# Fitting a minibinder to GDP-mannose pyrophosphatase

The surface this binder covered, on GDP-mannose pyrophosphatase from a Deltaproteobacteria bacterium, was largely hydrophobic. It spanned a helix near the target's C-terminus, the strands beside it and nearby loops. The 79-residue minibinder lay against it with its second and third helices.

Target: MGRIHRKNNAEAVIIIAKMEPSERYIIIRQFRPPTNSYILEFPAGLVDRGETRDQTAIRELSEETGYVGEVEKISPRLYSSPGILSEAVSFAHMQVDENLPDNQRPKARNEPGEFITVFKKSVDEILEFFNQEFSHGVKFDVKLYSYFLAQEVL

Starting binder: NEEIIERLMEKRMKEMKEVIKEEFPPEDQEEAEEMLESFFIVLFYFFLFDAPDLSEEEIEEALEQAMESFKEFLKMQLQ

The two are predicted to dock like this:
């Protein structure tokens, strides 16, 4: 039996970005080859070496959606159940000012071969939006679904 | 409240793992448990960060409702 080693301490930021004044959340849909499905997600990315989590959130939102936002708050680093060693997750709440010129015609900088569709949905539109996407075979990232479920329950 | 939230969520996570073993085919169980872990990360964040002033009874009631809804979500996603 070989030694158990910690080889990967990847750190992810999940971006909960709300546009103001419309109060619409920025949601993306992306095809994910491992699942052979389109997935609805929050924008997200890994923290690059030398970056803070704030910097990652700003960079990833801009790259994936073209929107410029400011970090309002970031959760502590969270881990799944005890013994999970692969990834820490943080949630970054961001505000996106719709009146900034850069946000009126956002220009994403997706990687080659990436096709990301950006949606902007208020809480009032979310259930119908999810139902429509589900009817077309789109699957849901658990963190996206769970966030809006938690808001409904409370 | 962190200790209360951790205790209640650990209890509910164990219960849901048993539901997954009983109600989902073996080929889906690993994916269902990964989804469950992500679900709990979001709930943990929500109770600590977005709704920190809830009482133990309010947290317990919210968890019960959320668990029922999550079970339906699993069925939708894994069919």
């Amino acid at each position: 039996m070989g030694r158990i080693h910690r080889k990967n301490n990847a750190e992810a930021v999940i971006i909960i970005a709300k546009m103001e004044p419309s109060e619409r959340y920025i949601i993306i849909r992306q095809f994910r080859p491992p699942t052979n499905s389109y997935i609805l997600e929050f924008p997200a990315g890994l923290v690059d070496r030398g970056e803070t989590r704030d910097q990652t959130a700003i960079r990833e939102l801009s790259e994936e959606t073209g929107y410029v936002g400011e970090v309002e708050k970031i959760s502590p680093r969270l881990y799944s159940s005890p013994g999970i060693l692969s990834e820490a997750v943080s949630f970054a709440h961001m505000q996106v000012d719709e009146n900034l010129p850069d946000n009126q015609r956002p220009k994403a900088r997706n990687e080659p071969g990436e096709f990301i569709t950006v949606f902007k949905k208020s809480v009032d539109e979310i259930l119908e939006f999810f139902n429509q996407e589900f009817s077309h075979g789109v699957k849901f990232d658990v963190k996206l679904y769970s966030y809006f479920l938690a808001q409904e329950v409370l | 409240n962190e200790e209360i939230i951790e205790r209640l969520m650990e209890k509910r996570m164990k219960e849901m793992k048993e539901v997954i073993k009983e109600e989902f085919p073996p080929e889906d169980q690993e994916e269902a448990e990964e989804m469950l872990e992500s679900f709990f990360i979001v709930l943990f964040y929500f109770f600590l960060f977005d709704a920190p002033d809830l009482s133990e009874e309010e947290i317990e009631e919210a968890l019960e409702q959320a668990m029922e809804s999550f079970k339906e979500f699993l069925k939708m996603q894994l069919q």

All structures and binding effects described here were predicted by computer, and none was measured in a laboratory. Each mutant was built from, and compared with, the best design so far, called the incumbent. Substitutions are always in the binder, and the residues they touch are the target's.

## Helix 2 along the strands and loops

The first mutant combined E to D at position 37, V to L at 42 and F to Q at 47, all in helix 2, with F to L at 70 in helix 3. E37 had touched S80 and hydrogen-bonded to S81, V42 had nestled against F91, K143, S146 and Y147, and both phenylalanines had only grazed the target. The set was expected to hurt. No reliable binding pose emerged, leaving the cause unclear.

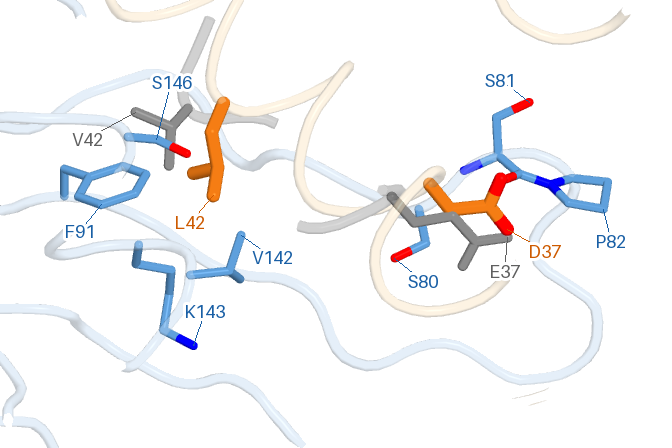
V to L at 42 and E to D at 37 near S80, S81, F91 and K143, with old side chains gray, new ones orange and target residues blue. These views use one predicted model apiece and draw its polar contacts as dashes; the description keeps to bonds found in a majority of the models.

Next came D to E at position 50, where the helix 2 aspartate had formed a salt bridge with K73. This mutant was expected to be a stronger binder and became the incumbent. E50 hydrogen-bonded to H93 instead, and binder F46 gained Y147. The extra methylene probably brought the carboxylate within reach of a better partner.

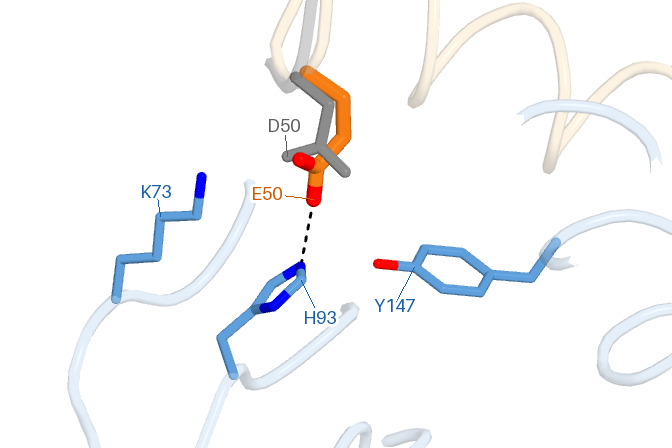
D to E at 50, with K73, H93 and Y147.

F to S at position 44 replaced a helix 2 ring that had rested on L78. It was expected to hurt. Serine made no lasting contact, probably being too short and polar to cover the leucine.

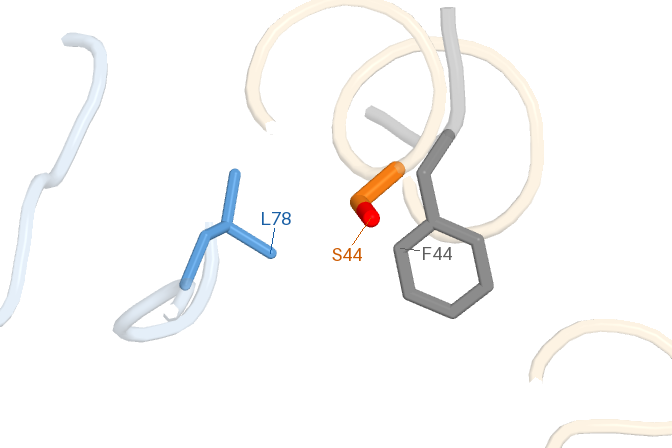
F to S at 44, beside L78.

F to G at position 44 removed that side chain altogether. A weaker binder was expected here too. L78 lost this partner, and binder M35 and S38 slipped off V142. Glycine may also have loosened the helix.

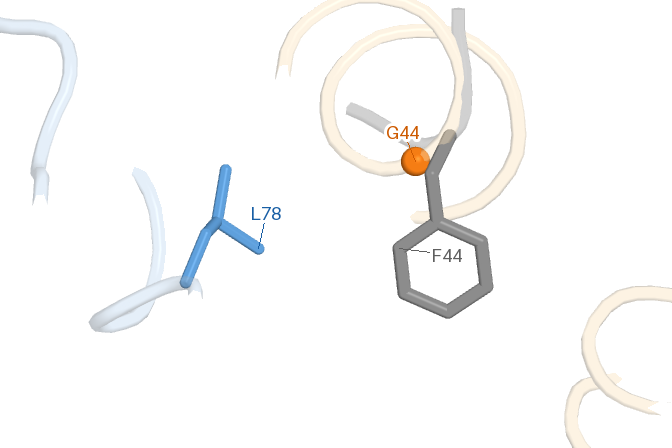
F to G at 44, beside L78.

E to K at position 50 reversed the charge of the residue bonded to H93. The reversal was expected to hurt. Lysine lay against H93 without the hydrogen bond, and its positive charge may have been unwelcome near K73.

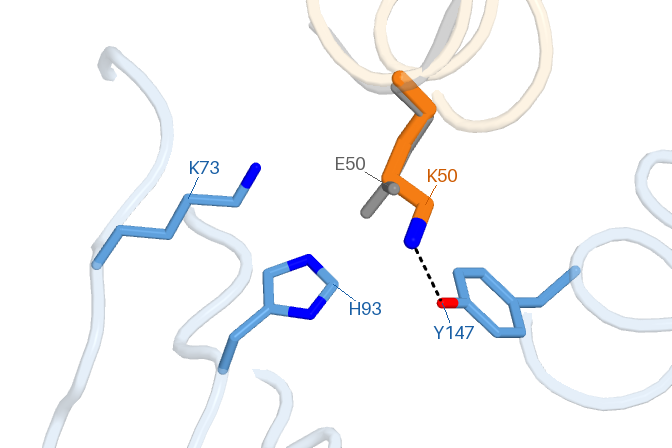
E to K at 50, with K73, H93 and Y147.

## The target's helix and the pocket beside it

In helix 3, F to D at position 73 replaced a ring set among F140, V142 and Y145. The result was expected to be a much weaker binder. Aspartate kept only Y145, and binder Q77 lost its backbone hydrogen bond to K139. A small charged group was presumably a poor fit for this greasy patch.

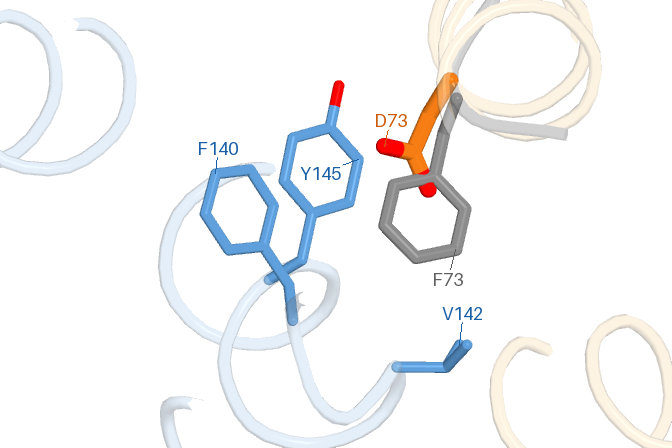
F to D at 73, among F140, V142 and Y145.

Back in helix 2, I to M at position 41 altered a residue touching L78, S80 and F91. This was expected to help, and the mutant took over as incumbent. Methionine kept those partners and added V89 and K143, suggesting that a longer, unbranched chain filled the pocket better.

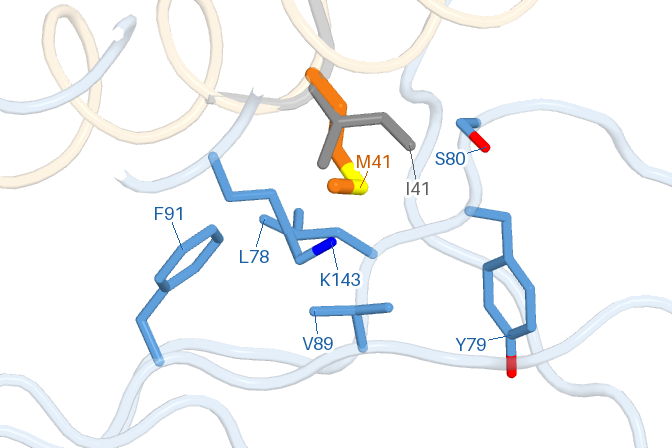
I to M at 41, with L78, S80, V89, F91 and K143.

The next mutant carried E to F at position 37, E to I at 50 and A to G at 66. The glutamates had hydrogen-bonded to S81 and H93 respectively, while A66 in helix 3 had touched L149. Together the substitutions were expected to hurt. F37 found P82, but both hydrogen bonds vanished and G66 hardly reached L149. Any of these losses could have mattered.

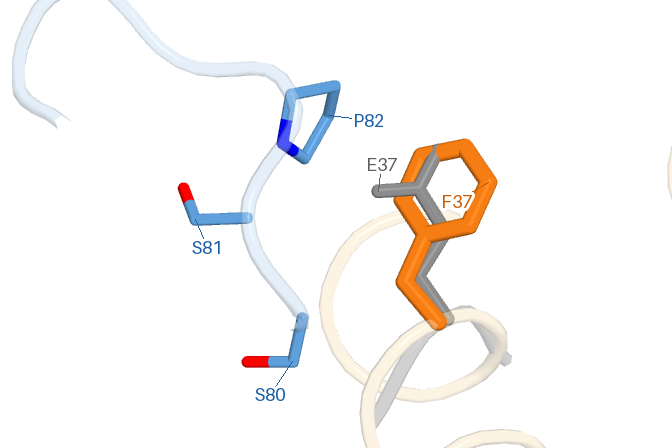
E to F at 37, near S80, S81 and P82.

A to I at position 66 enlarged the side chain facing L149. It was expected to make little difference, so the incumbent stayed. Isoleucine added A150 and V153, but binder L43 lost A150 and binder S69 lost a backbone hydrogen bond to Y145, perhaps cancelling the gain.

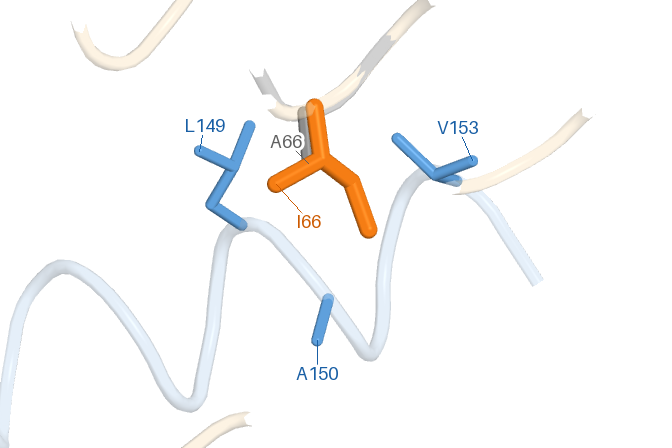
A to I at 66, against L149, A150 and V153.

## The aromatic residues of helix 2 and their surroundings

E to D at position 10, in helix 1 and without a steady contact, came with Y to R at 45, F to D at 46 and F to H at 49. Y45 had touched S75, L78 and F91 and bonded to H93. F46 had covered Y147, A150, Q151 and L154, and F49 had rested on P76. The combination was expected to hurt badly, and no dependable pose was found. Putting charged or polar groups in place of these rings probably disrupted the hydrophobic core of the interface.

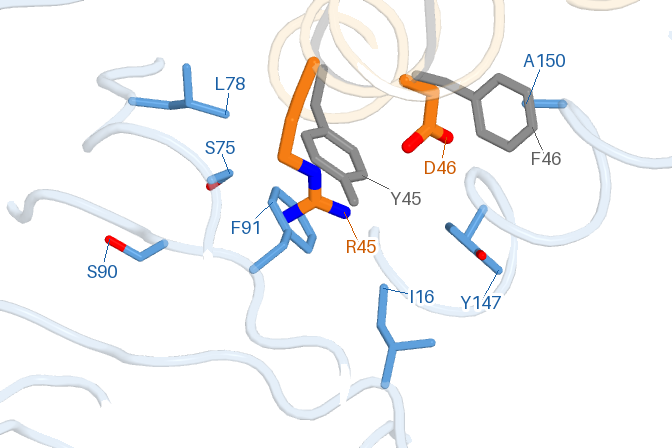
Y to R at 45 and F to D at 46, laid onto the earlier design's pose near L78, F91, Y147 and A150.

Another mutant joined A to R at position 51, in the loop, with A to I at 66, S to G at 69 and Q to M at 77, in helix 3. A51 had brushed L154, and A66 and S69 had touched L149, with S69 also making a backbone bond to Y145. Q77 had lain against K139 and F140, bonding to the latter's backbone.

A stronger binder was expected, and all four substitutions were kept. I66 again spanned L149, A150 and V153, M77 stayed on K139 and F140 without the bond, and R51 and G69 made only glancing contact. Binder Y45 traded L78 for I16. Since I66 alone had been neutral, the gain probably needed at least one of the others.

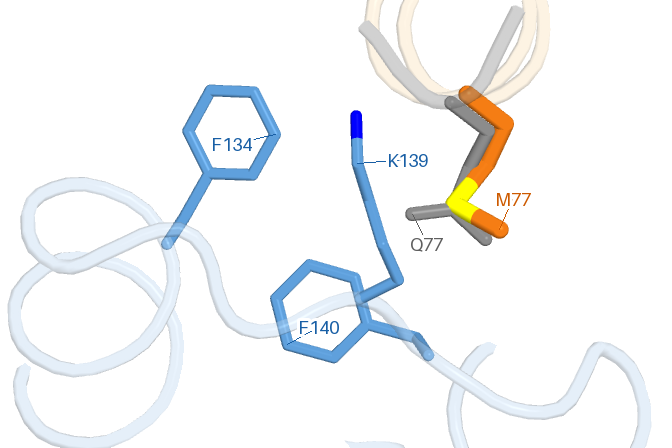
Q to M at 77, with F134, K139 and F140.

Then F to Y at position 44 and Y to F at 45 arrived with M to E at 67 in helix 3. F44 had covered L78, Y45 had touched I16, S75, F91 and Y147 while bonding to H93, and M67 had no steady partner. The trio was expected to help and became the incumbent. Both rings kept their packing, although F45 gave up the hydrogen bond, and E67 stayed clear of the target. Binder M41 gained Y79 and binder F49 gained S75, so closer seating may explain the shared benefit.

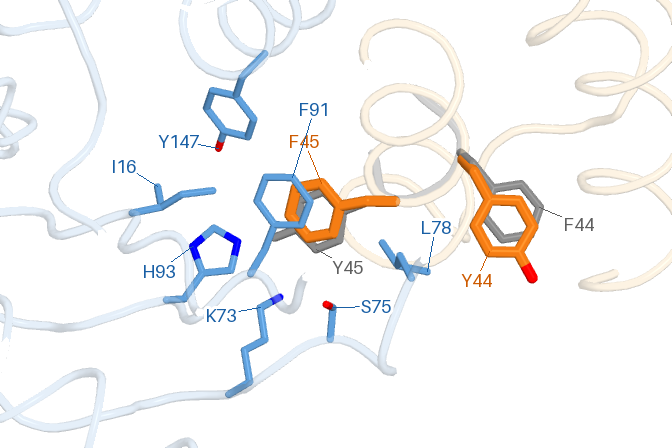
Y to F at 45 and F to Y at 44, with I16, S75, L78, F91 and Y147.

F to H at position 45 and F to V at 46 were paired with Q to K at 65 and G to K at 69. F45 had filled the site by I16, F91 and Y147, and F46 had stretched from Y147 to L154. In helix 3, Q65 had touched V153 and G69 had skimmed L149. Binding was expected to stay about the same, and the incumbent held. H45 and V46 covered less surface, but H45 bonded to H93 and K69 lay along L149 and V153, possibly compensating.

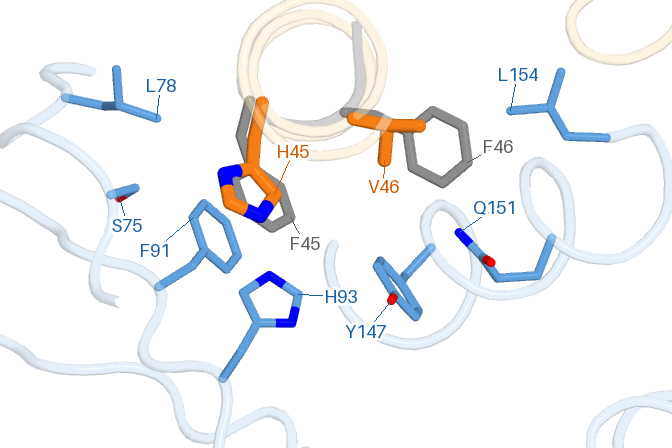
F to H at 45 and F to V at 46, with F91, H93, Y147, Q151 and L154.

## The two ends of helix 2's footprint

E to F at position 37, F to T at 49 and F to V at 70 were tried together. By then E37 only skimmed S80 and S81, F49 spread over K73, I74, S75, P76 and H93, and F70 touched V142. A far weaker binder was expected. F37 met S80, T49 made only a backbone bond to K73, and V70 left V142. Binder M41 also lost Y79, V89 and F91, so the helix may have shifted as the large rings at 49 and 70 went.

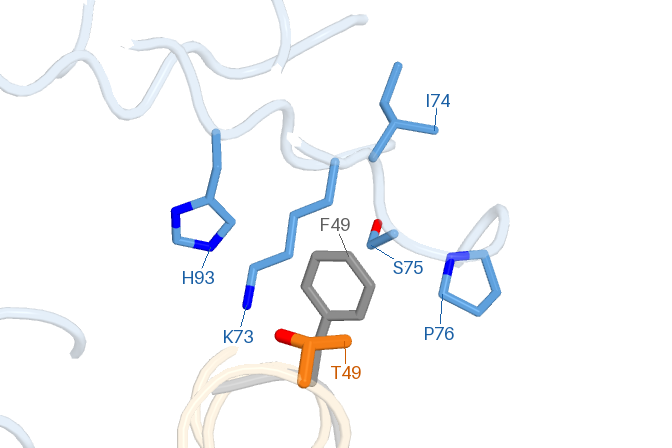
F to T at 49, with K73, I74, S75, P76 and H93.

F to Y at position 49 added a hydroxyl to that broadly packed ring. It was expected neither to help nor to hurt, and was not kept. Tyrosine retained P76 and made a backbone bond to K73, so its reduced packing was apparently enough.

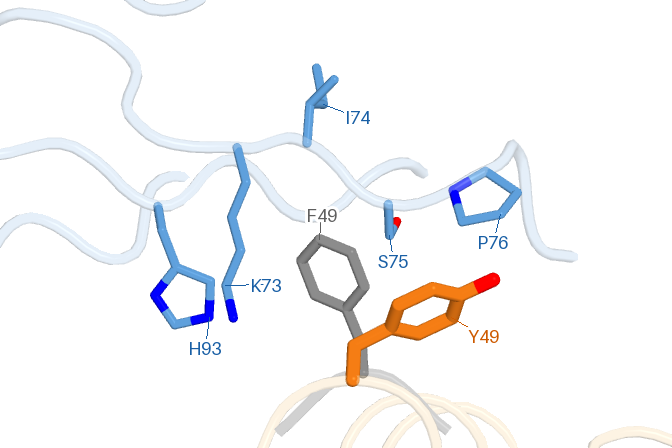
F to Y at 49, with K73, P76 and H93.

F to Y at position 49 returned alongside E to D at 10, away from the interface, and F to H at 39, where the helix 2 ring had grazed V142 and S146. Expected binding was again essentially unchanged. Y49 rested on P76 and H39 bonded to S146, but the incumbent remained.

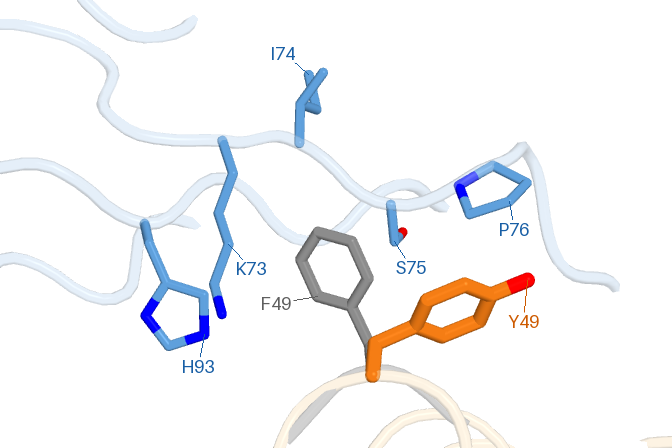
F to Y at 49, near K73, S75 and P76.

V to R at position 42 came with F to Q at 49, L to Y at 54 and F to L at 73. V42 had sat against K143, S146 and Y147, F49 around P76, loop residue L54 on L154, and F73 among F140, V142 and Y145. These were expected to hurt greatly, and the mutant had no credible pose. A bulky positive arginine beside K143 was a plausible cause, though not an isolated one.

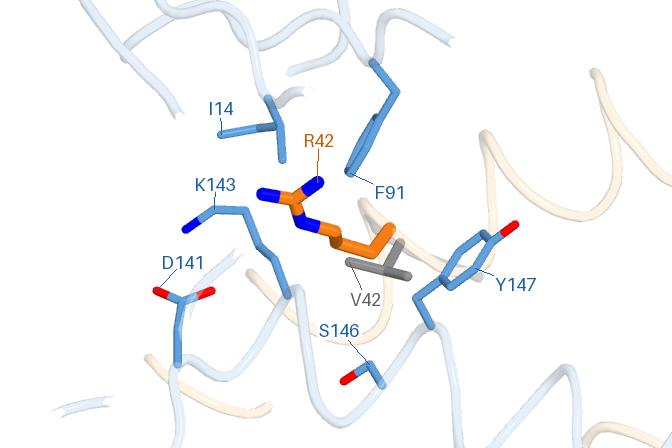
V to R at 42, laid onto the earlier design's pose near F91, K143, S146 and Y147.

F to H at position 39 was also tried alone, replacing the ring that grazed V142 and S146. No real change in binding was expected, and it was not adopted. Histidine bonded to S146, but such a bond may gain little over one to water.

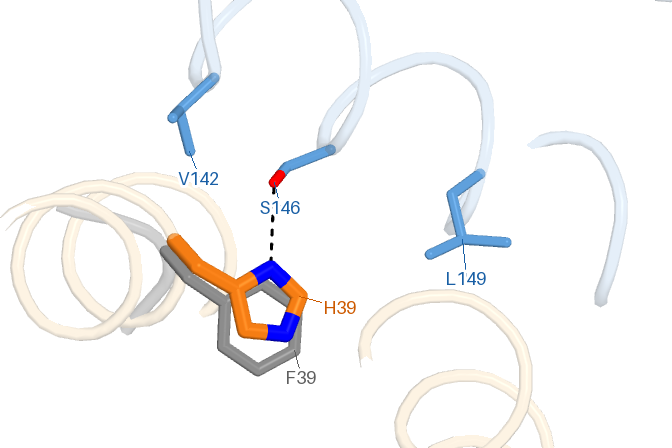
F to H at 39, with V142, S146 and L149.

## The whole interface

The best design was the incumbent that had gained Y44, F45 and E67, on top of E50, M41, R51, I66, G69 and M77. It was expected to be a far stronger binder than the start, and its interface was predicted with confidence.

Final binder: NEEIIERLMEKRMKEMKEVIKEEFPPEDQEEAEEMLESFFMVLYFFFLFERPDLSEEEIEEALEQIEEGFKEFLKMMLQ

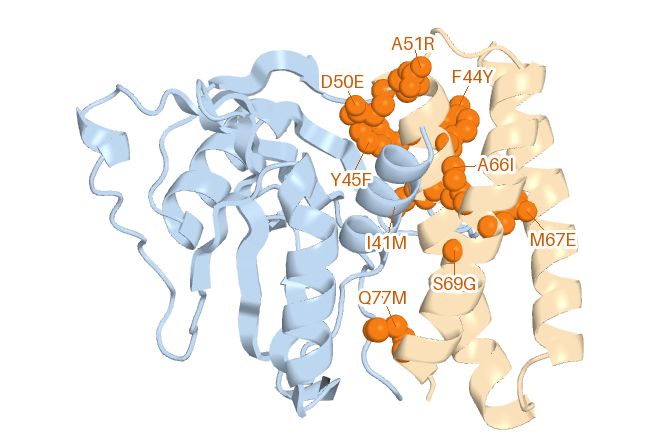
The final complex, with the target pale blue, the binder pale orange and side chains that differ from the start as orange spheres.

The predictions favored a broad hydrophobic face. On the binder, that meant a flexible methionine at 41 reaching V89 and F91, an aromatic ring at 44 over L78, and phenylalanine at 73 among F140, V142 and Y145. Position 49 accepted phenylalanine or tyrosine by P76. F45 and F46 covered the area around Y147, although smaller residues were tolerated in one combination, and I66 and M77 extended the packing without earning individual credit. The favored polar contact was glutamate at 50, bonding to H93 and, in the final design, Y147.

The predictions disfavored serine or glycine at 44, lysine at 50 and aspartate at 73. Combinations that enlarged V42, put charges at 45 and 46, or removed the aromatic ring at 49 also fared poorly, so those changes looked best avoided, even though none was tested alone.